# Editing a minibinder against a bacterial DUF4440 protein

The target was a bacterial DUF4440 domain-containing protein.

Target sequence: MNKEQIENLTQHWINTLGTQSPEQVVNLYTDDAILIPTVSNEIRESKEAKLNYFETFLQKKPKANIIESTVTLNADGATHTGKYVFNLETDQGEKSVTCRFTFQFKQIENGEWKITHHHSSLNPEN

Starting binder: SDEEFEALKERMLASDQGAFAFDMALGEYRRRNGLDPDDKEYSEADKAFLADFMQQFIPQHLNQ

Structure prediction before any mutation:
Amino acid sequence: MNKEQIENLTQHWINTLGTQSPEQVVNLYTDDAILIPTVSNEIRESKEAKLNYFETFLQKKPKANIIESTVTLNADGATHTGKYVFNLETDQGEKSVTCRFTFQFKQIENGEWKITHHHSSLNPEN
Amino acid sequence: SDEEFEALKERMLASDQGAFAFDMALGEYRRRNGLDPDDKEYSEADKAFLADFMQQFIPQHLNQ
Repeated sequence: MNKEQIENLTQHWINTLGTQSPEQVVNLYTDDAILIPTVSNEIRESKEAKLNYFETFLQKKPKANIIESTVTLNADGATHTGKYVFNLETDQGEKSVTCRFTFQFKQIENGEWKITHHHSSLNPEN
Repeated sequence: SDEEFEALKERMLASDQGAFAFDMALGEYRRRNGLDPDDKEYSEADKAFLADFMQQFIPQHLNQ
């Protein structure tokens, strides 16, 4: 895997938000993947906890654009760090929120690449 | 109190980050408690939860 191929994995996660299906988004993660989501107080360590988060988040009809990208390749996976800007629909109208992200990807037994860790946090300088 | 809630809400909704956090916190609270996440009116329970959330969130993330 090269940098562009790993960036495409994150872009696929972004595109999958557009399906409005929490199940399709969570299927990109391993069942035991750790999700530390933006602005939520609970770290999500189970499939059900991740589904619960995306049931709420997808109601905001999120769209995202990557604005910073760094990839580190490892023997057994890759780490993608950067920033994305979410465009969201809230009860207060359309909002734009910059977040910092880390995705950890690993290849599973069937050759598929899955998310094993995902941290997303608010950017201190909007 | 209602005055405190409205003052905290005004501070939260002044930024896109705060508006997002407000919406997510309420939506998650309501889903977790079997409530309608799309209800346009805040119950007393909604307000109590949100006030507590906003009092913690504002100094950690919206401190100018």

All structures and binding changes described here were predicted by computer, not measured in the lab.

## Mutant 1: D16E

The D16E mutant was predicted to bind less avidly than the starting design, which remained the reference, meaning the best design so far. In the binder's second helix, Asp16 formed a salt bridge with target Lys95 and a hydrogen bond to the backbone of target Ser96. The longer glutamate kept both, so the contacts did not explain the decline.

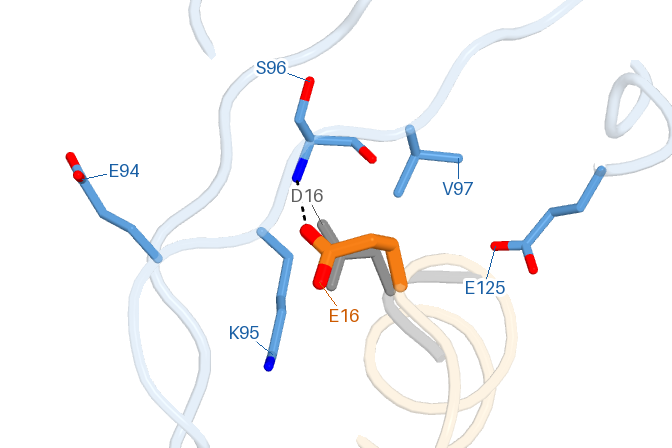
D16E near target Lys95, Ser96 and Val97, with the old side chain in gray, the new one in orange and target residues in blue. In every panel, a dashed line is a polar contact in that particular model; only those that persist from model to model count as bonds in the text.

## Mutant 2: L13K/Q17I

Following L13K/Q17I, predicted affinity fell far below that of the reference. Leu13, in the binder's first helix, had rested against target Gln92. Binder Gln17 had lain against target Leu122 and Asn126 and hydrogen-bonded to the backbone of Asn123, something an isoleucine side chain cannot do. The mutant could not be placed reliably on the target, and neither edit could be blamed alone.

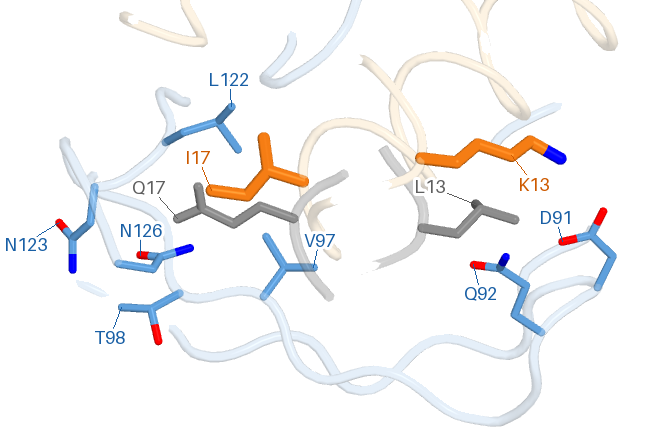
Q17I and L13K, with target Gln92, Leu122, Asn123 and Asn126.

## Mutant 3: D23Y/G27Q

According to the prediction, D23Y/G27Q greatly decreased binding. Binder Asp23 had made a salt bridge with target Lys60 and a hydrogen bond to the backbone of target Asp91, while binder Gly27 only grazed target Thr56. No dependable bound arrangement emerged for the mutant. Losing the negative charge, or adding bulk on neighboring helical turns, may have spoiled the fit.

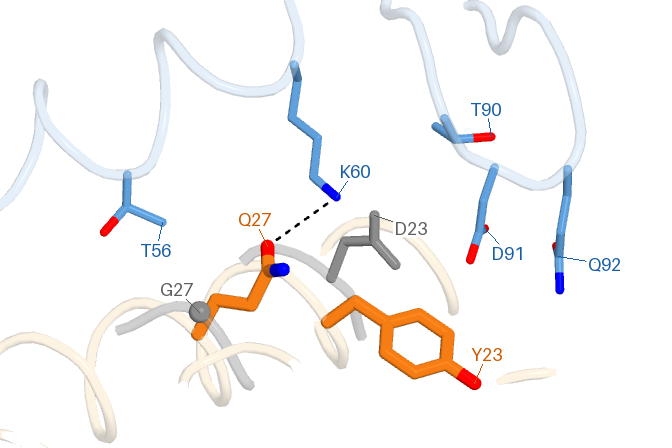
D23Y and G27Q, with target Thr56, Lys60, Thr90 and Asp91.

## Mutant 4: D23E/R32K

With D23E/R32K in place, the binder was predicted to outperform the reference. Its Glu23 kept the bonds to target Lys60 and the Asp91 backbone, and now also packed against Asp91, although binder Met24 lost touch with Lys60. Binder Arg32 had sat near another positive charge, target Arg44, whereas Lys32 merely brushed target Glu42 and Asn52.

The acid's longer reach, relief of charge repulsion, or both could have helped. Both edits were carried forward.

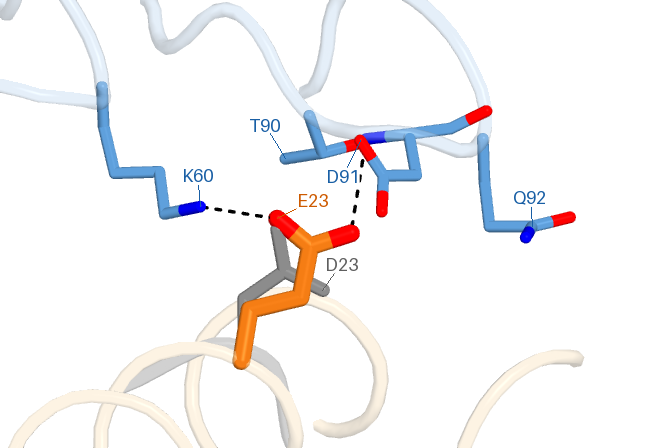
D23E, with target Lys60, Thr90, Asp91 and Gln92.

## Mutant 5: L13I/F53L

Set against the new reference, L13I/F53L was expected to bind much more weakly. Binder Ile13 still touched target Gln92. In the binder's third helix, Leu53 lost the faint contacts Phe53 had made with target Val39 and Asn41, and binder Phe57 came away from target Leu122. New polar contacts from binder Arg31 and Lys40 did not compensate. Either edit might have disturbed how the binder's helices sat together.

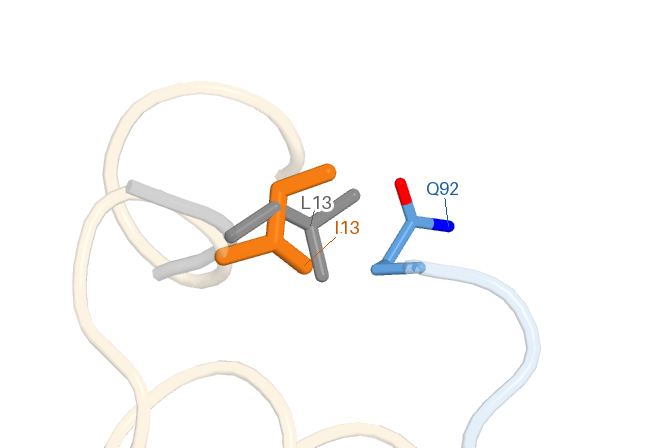
L13I beside target Gln92.

## Mutant 6: P59A

The P59A mutant was predicted to bind about as well as the reference. Neither proline nor alanine at this position in the binder's third helix made lasting contact with the target. Alanine generally suits a helix better, but it brought no evident advantage here and was not kept.

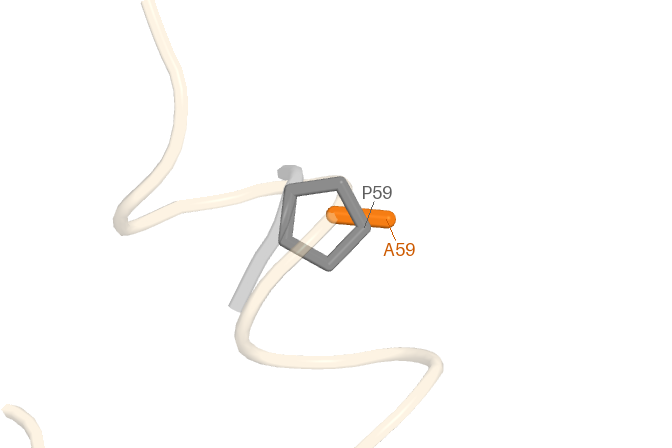
P59A, with no target residue close enough to be drawn.

## Mutant 7: A19L/E23S

Computed affinity dropped sharply following A19L/E23S. Binder Ala19 had touched only target Lys95, and leucine reached Thr90 and Gln92 as well. However, binder Ser23, short and uncharged, scarcely reached target Lys60 and lost both the salt bridge and the bond to the Asp91 backbone. Binder Leu13 also left target Gln92, and binder Asp16 lost its hydrogen bond. Removing the acid plausibly outweighed any benefit from the leucine.

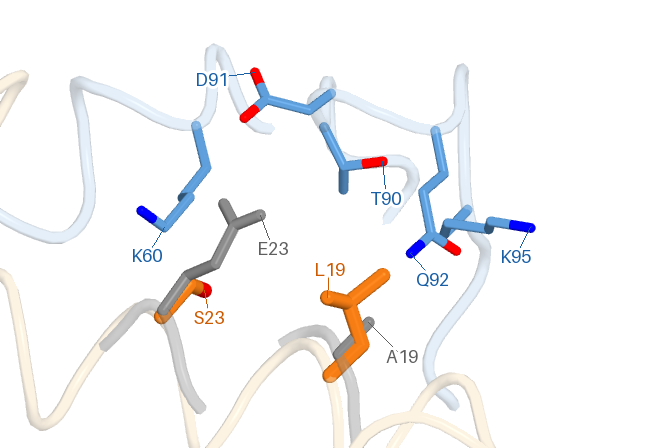
E23S and A19L, with target Lys60, Thr90, Asp91, Gln92 and Lys95.

## Mutant 8: E4L/D16P

As modelled, E4L/D16P increased binding to the target. Binder position 4 made no persistent target contact before or after. Binder Pro16 still leaned on target Lys95 but gave up aspartate's salt bridge and its bond to target Ser96. Elsewhere, binder Arg31 gained a hydrogen bond to the backbone of target Glu55, and binder Ala19 lost contact with Lys95.

Proline's rigid ring may have steadied the early part of the second helix, though its effect could not be separated from that of Leu4. Both edits joined the reference.

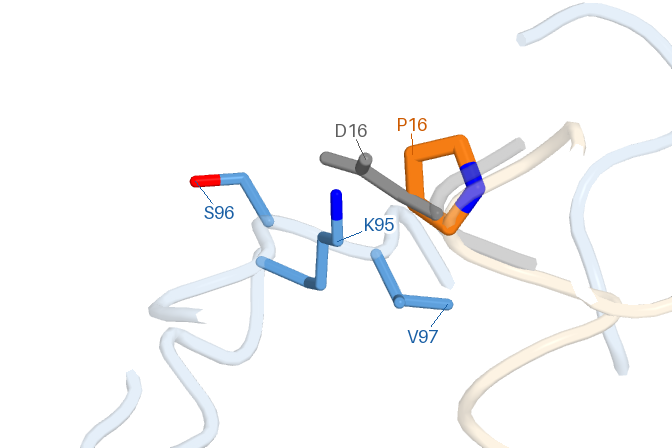
D16P, with target Lys95, Ser96 and Val97.

## Mutant 9: A19V

Carrying A19V, the binder surpassed the reference in predicted binding. Its Ala19 had been left without a stable partner, whereas valine nestled against target Thr90, Gln92 and Lys95. The added methyl groups probably filled space beside the carbon-bearing parts of these polar side chains. This single edit helped even though binder Arg31 lost its bond to the target Glu55 backbone, and the mutant became the reference.

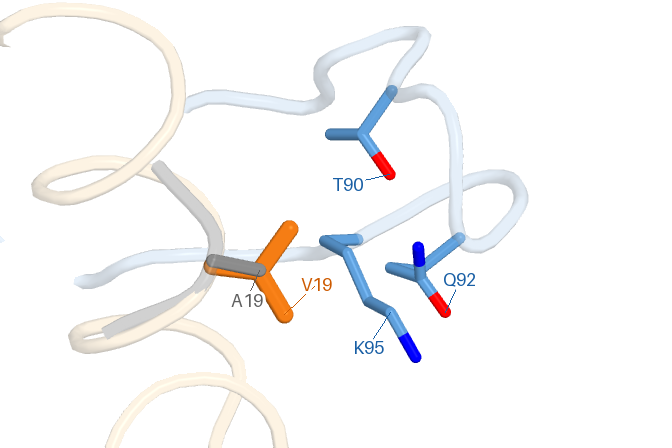
A19V, with target Thr90, Gln92 and Lys95.

## Mutant 10: A21R/G27A

Compared with that reference, A21R/G27A was expected to bind more weakly. Binder Ala21 had sat against target Val39, but arginine reached to Leu122 instead, while binder Phe57 and His61 lost their contacts with that leucine. Binder Ala27, like glycine, only skimmed target Thr56. The long arginine may have displaced useful third-helix packing, although it was not tested alone.

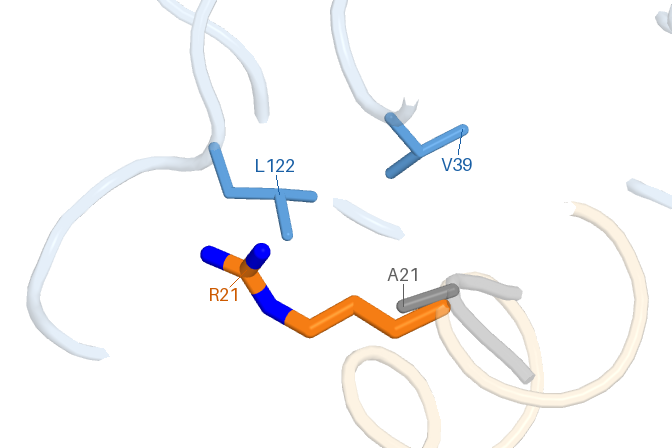
A21R, with target Val39 and Leu122.

## Mutant 11: V19D/G27S

The V19D/G27S mutant was predicted to bind far less avidly than the reference. Binder Asp19 gained a hydrogen bond to target Thr90 but lost valine's contact with Lys95. Binder Ser27 still hardly met target Thr56, and binder Glu28, Arg31 and His61 all lost some packing. Partly burying a charge at position 19 may have cost more than the new bond returned, though the serine could also have contributed.

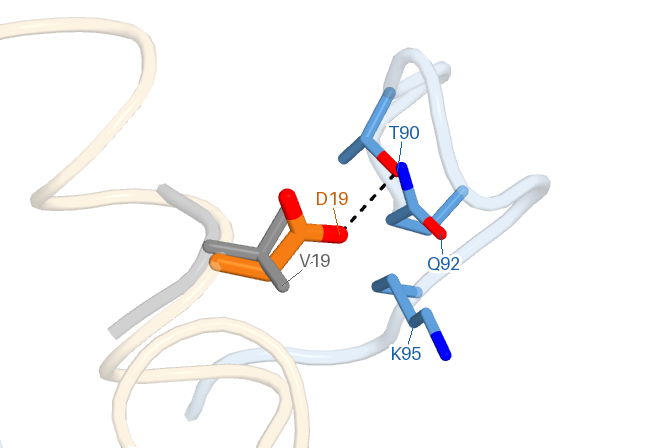
V19D, with target Thr90, Gln92 and Lys95.

## Mutant 12: R31K

Following R31K, predicted affinity stayed close to that of the reference. Binder Arg31 had lain against target Glu55 and hydrogen-bonded to Thr56. Lysine traded that bond for a salt bridge with Glu55 and contact with target Asn52. The exchange appeared roughly even, and the reference kept its arginine.

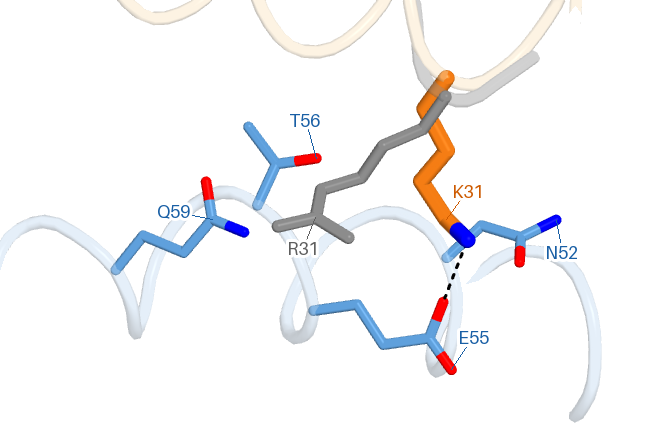
R31K, with target Asn52, Glu55, Thr56 and Gln59.

## Mutant 13: M24Q

According to the calculation, M24Q decreased binding. Binder Met24 had occupied a largely hydrophobic patch formed by target Val39, Tyr53, Thr56 and Phe57. Glutamine kept those neighbors and added hydrogen bonds to the backbones of target Tyr53 and Phe57, while binder Glu28 lost its bond to target Ser40. An amide must shed water to enter such a site, and the new bonds probably did not repay that cost.

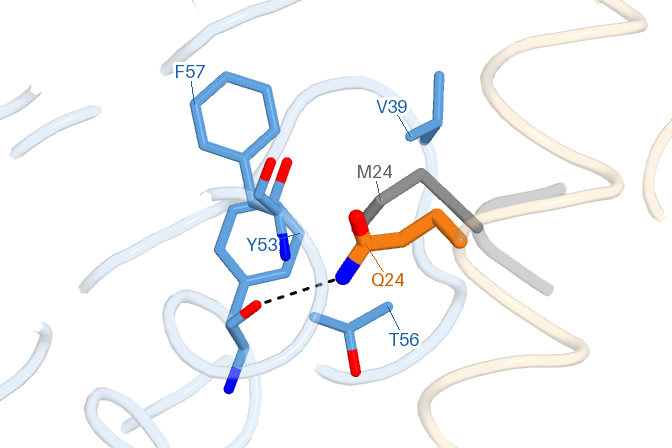
M24Q, with target Val39, Tyr53, Thr56 and Phe57.

## Mutant 14: E23M

With E23M in place, the binder was predicted to fall far short of the reference. Methionine still lay against target Lys60 and Thr90, but it made neither the salt bridge nor the bond to the target Asp91 backbone. Binder His61 also slipped off target Leu122. As a lone edit, this gave the clearest evidence that binder position 23 depended on its carboxylate, and that similar length was no substitute.

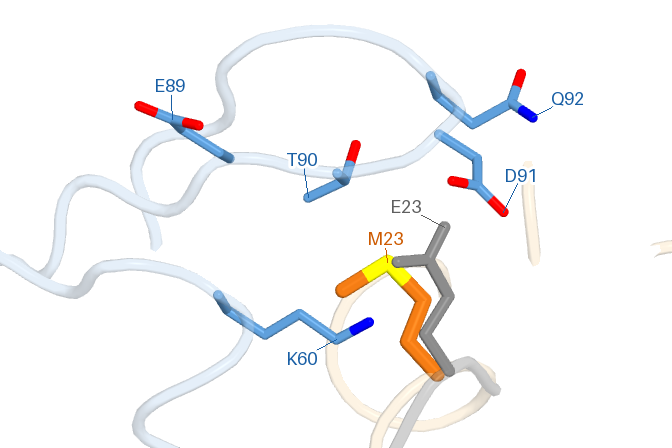
E23M, with target Lys60, Thr90 and Asp91.

## Mutant 15: P16E/E23K

Next to the reference, P16E/E23K was expected to bind far more weakly. The mutant had no trustworthy placement, so its contacts could not be read. Lysine reversed the binder charge that had paired with target Lys60, plausibly turning attraction into repulsion. Replacing binder Pro16, which had rested on target Lys95, may have added to the loss, since glutamate there had already fared worse than aspartate.

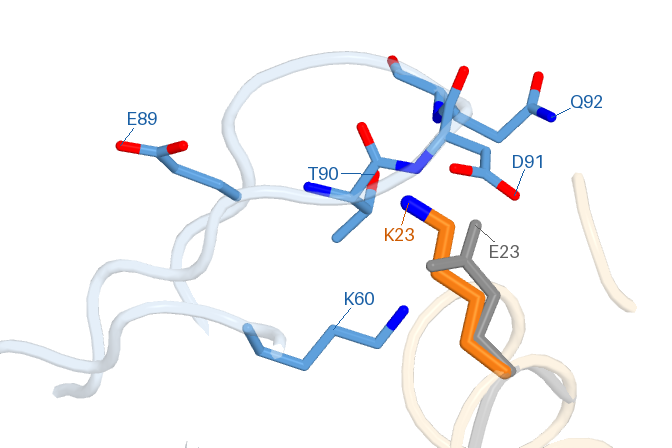
E23K laid onto the earlier design's pose, with target Lys60, Thr90 and Asp91.

## Mutant 16: V19T/E28N

The V19T/E28N mutant was predicted to bind less avidly than the reference. Binder Thr19, shaped like valine but more polar, kept contact with target Thr90 and Gln92 but lost Lys95. Binder Glu28 had formed a salt bridge with target Arg44 and a hydrogen bond with Ser40. The shorter, neutral asparagine lost both and bonded to target Thr56 instead. The losses at either position could have explained the decline.

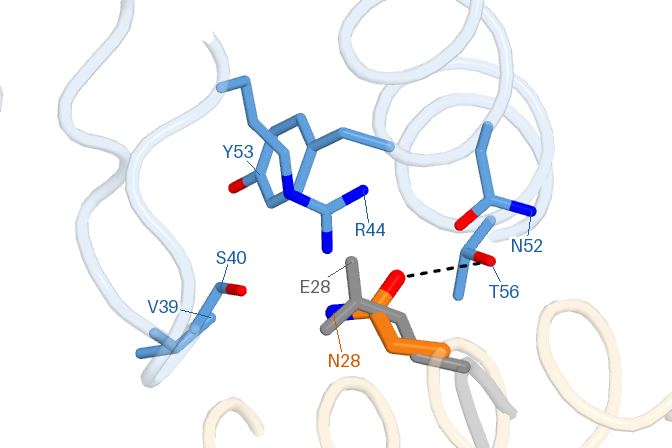
E28N, with target Ser40, Arg44 and Thr56.

## Mutant 17: E23L/M24L

Modelled affinity fell steeply following E23L/M24L. Binder Leu23 touched target Lys60, Leu88 and Thr90 without glutamate's polar bonds. Of methionine's partners, the branched Leu24 retained only target Phe57. The whole binder shifted, drawing its Pro16 away from target Lys95 and its Val19 away from target Thr90 and Gln92. Given the E23M result, losing the acid may have been enough, so the share due to Leu24 remained uncertain.

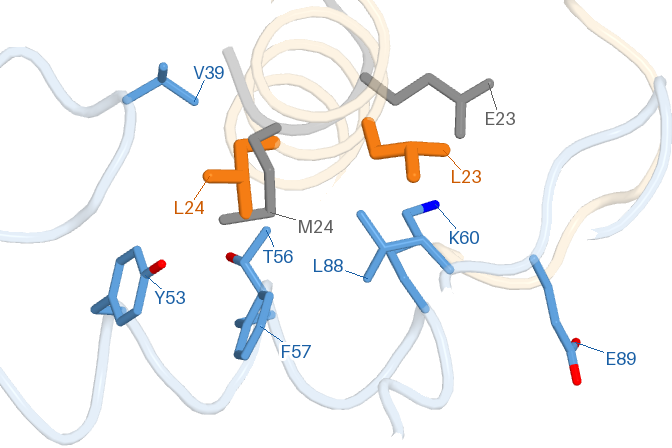
E23L and M24L, with target Val39, Tyr53, Phe57, Lys60 and Leu88.

## The best design and what this target favored

The best design was mutant 9, which carried E4L/D16P/A19V/D23E/R32K. It was predicted to bind far better than the starting design, and its interface was modelled with confidence.

Final binder: SDELFEALKERMLASPQGVFAFEMALGEYRRKNGLDPDDKEYSEADKAFLADFMQQFIPQHLNQ

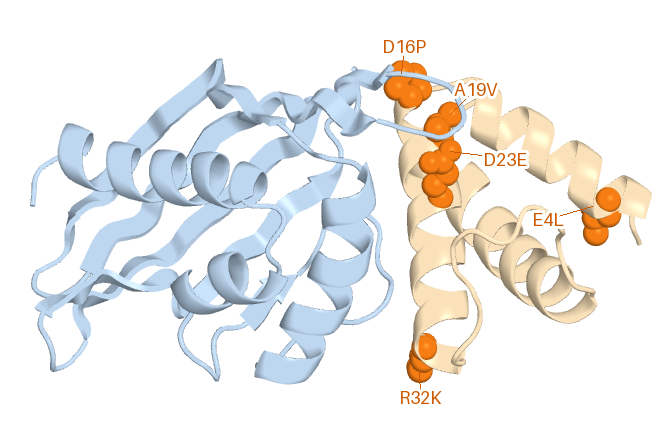
The final complex, with the target in pale blue, the binder in pale orange and side chains that differ from the start as orange spheres.

The binder's second helix carried most of the interface. At its hydrophobic center, Phe20, which was never edited, lay against target Thr38, Val39, Phe57, Leu88 and Val97. Around it, the predictions favored nonpolar binder side chains: methionine over glutamine at position 24, and valine over alanine at position 19. Binder Gln17, Phe57 and His61 covered target Leu122.

The strongest preference was for an acid at binder position 23, facing target Lys60 and the Asp91 backbone. Every mutant without one was predicted to bind far more weakly. With less certainty, because the edits came in pairs, the predictions favored binder Pro16, a small Ala21, Glu28 opposite target Arg44, and lysine over arginine at position 32. Either of those positive side chains served at position 31.

The predictions argued against neutralizing or reversing the charge at binder position 23 and against making position 24 polar. More tentatively, they disfavored a polar residue at position 19, replacing Leu13 or enlarging Gly27. Extra hydrogen bonds alone were a poor guide: the favored design kept nonpolar side chains at the center of the interface and complementary charges around it.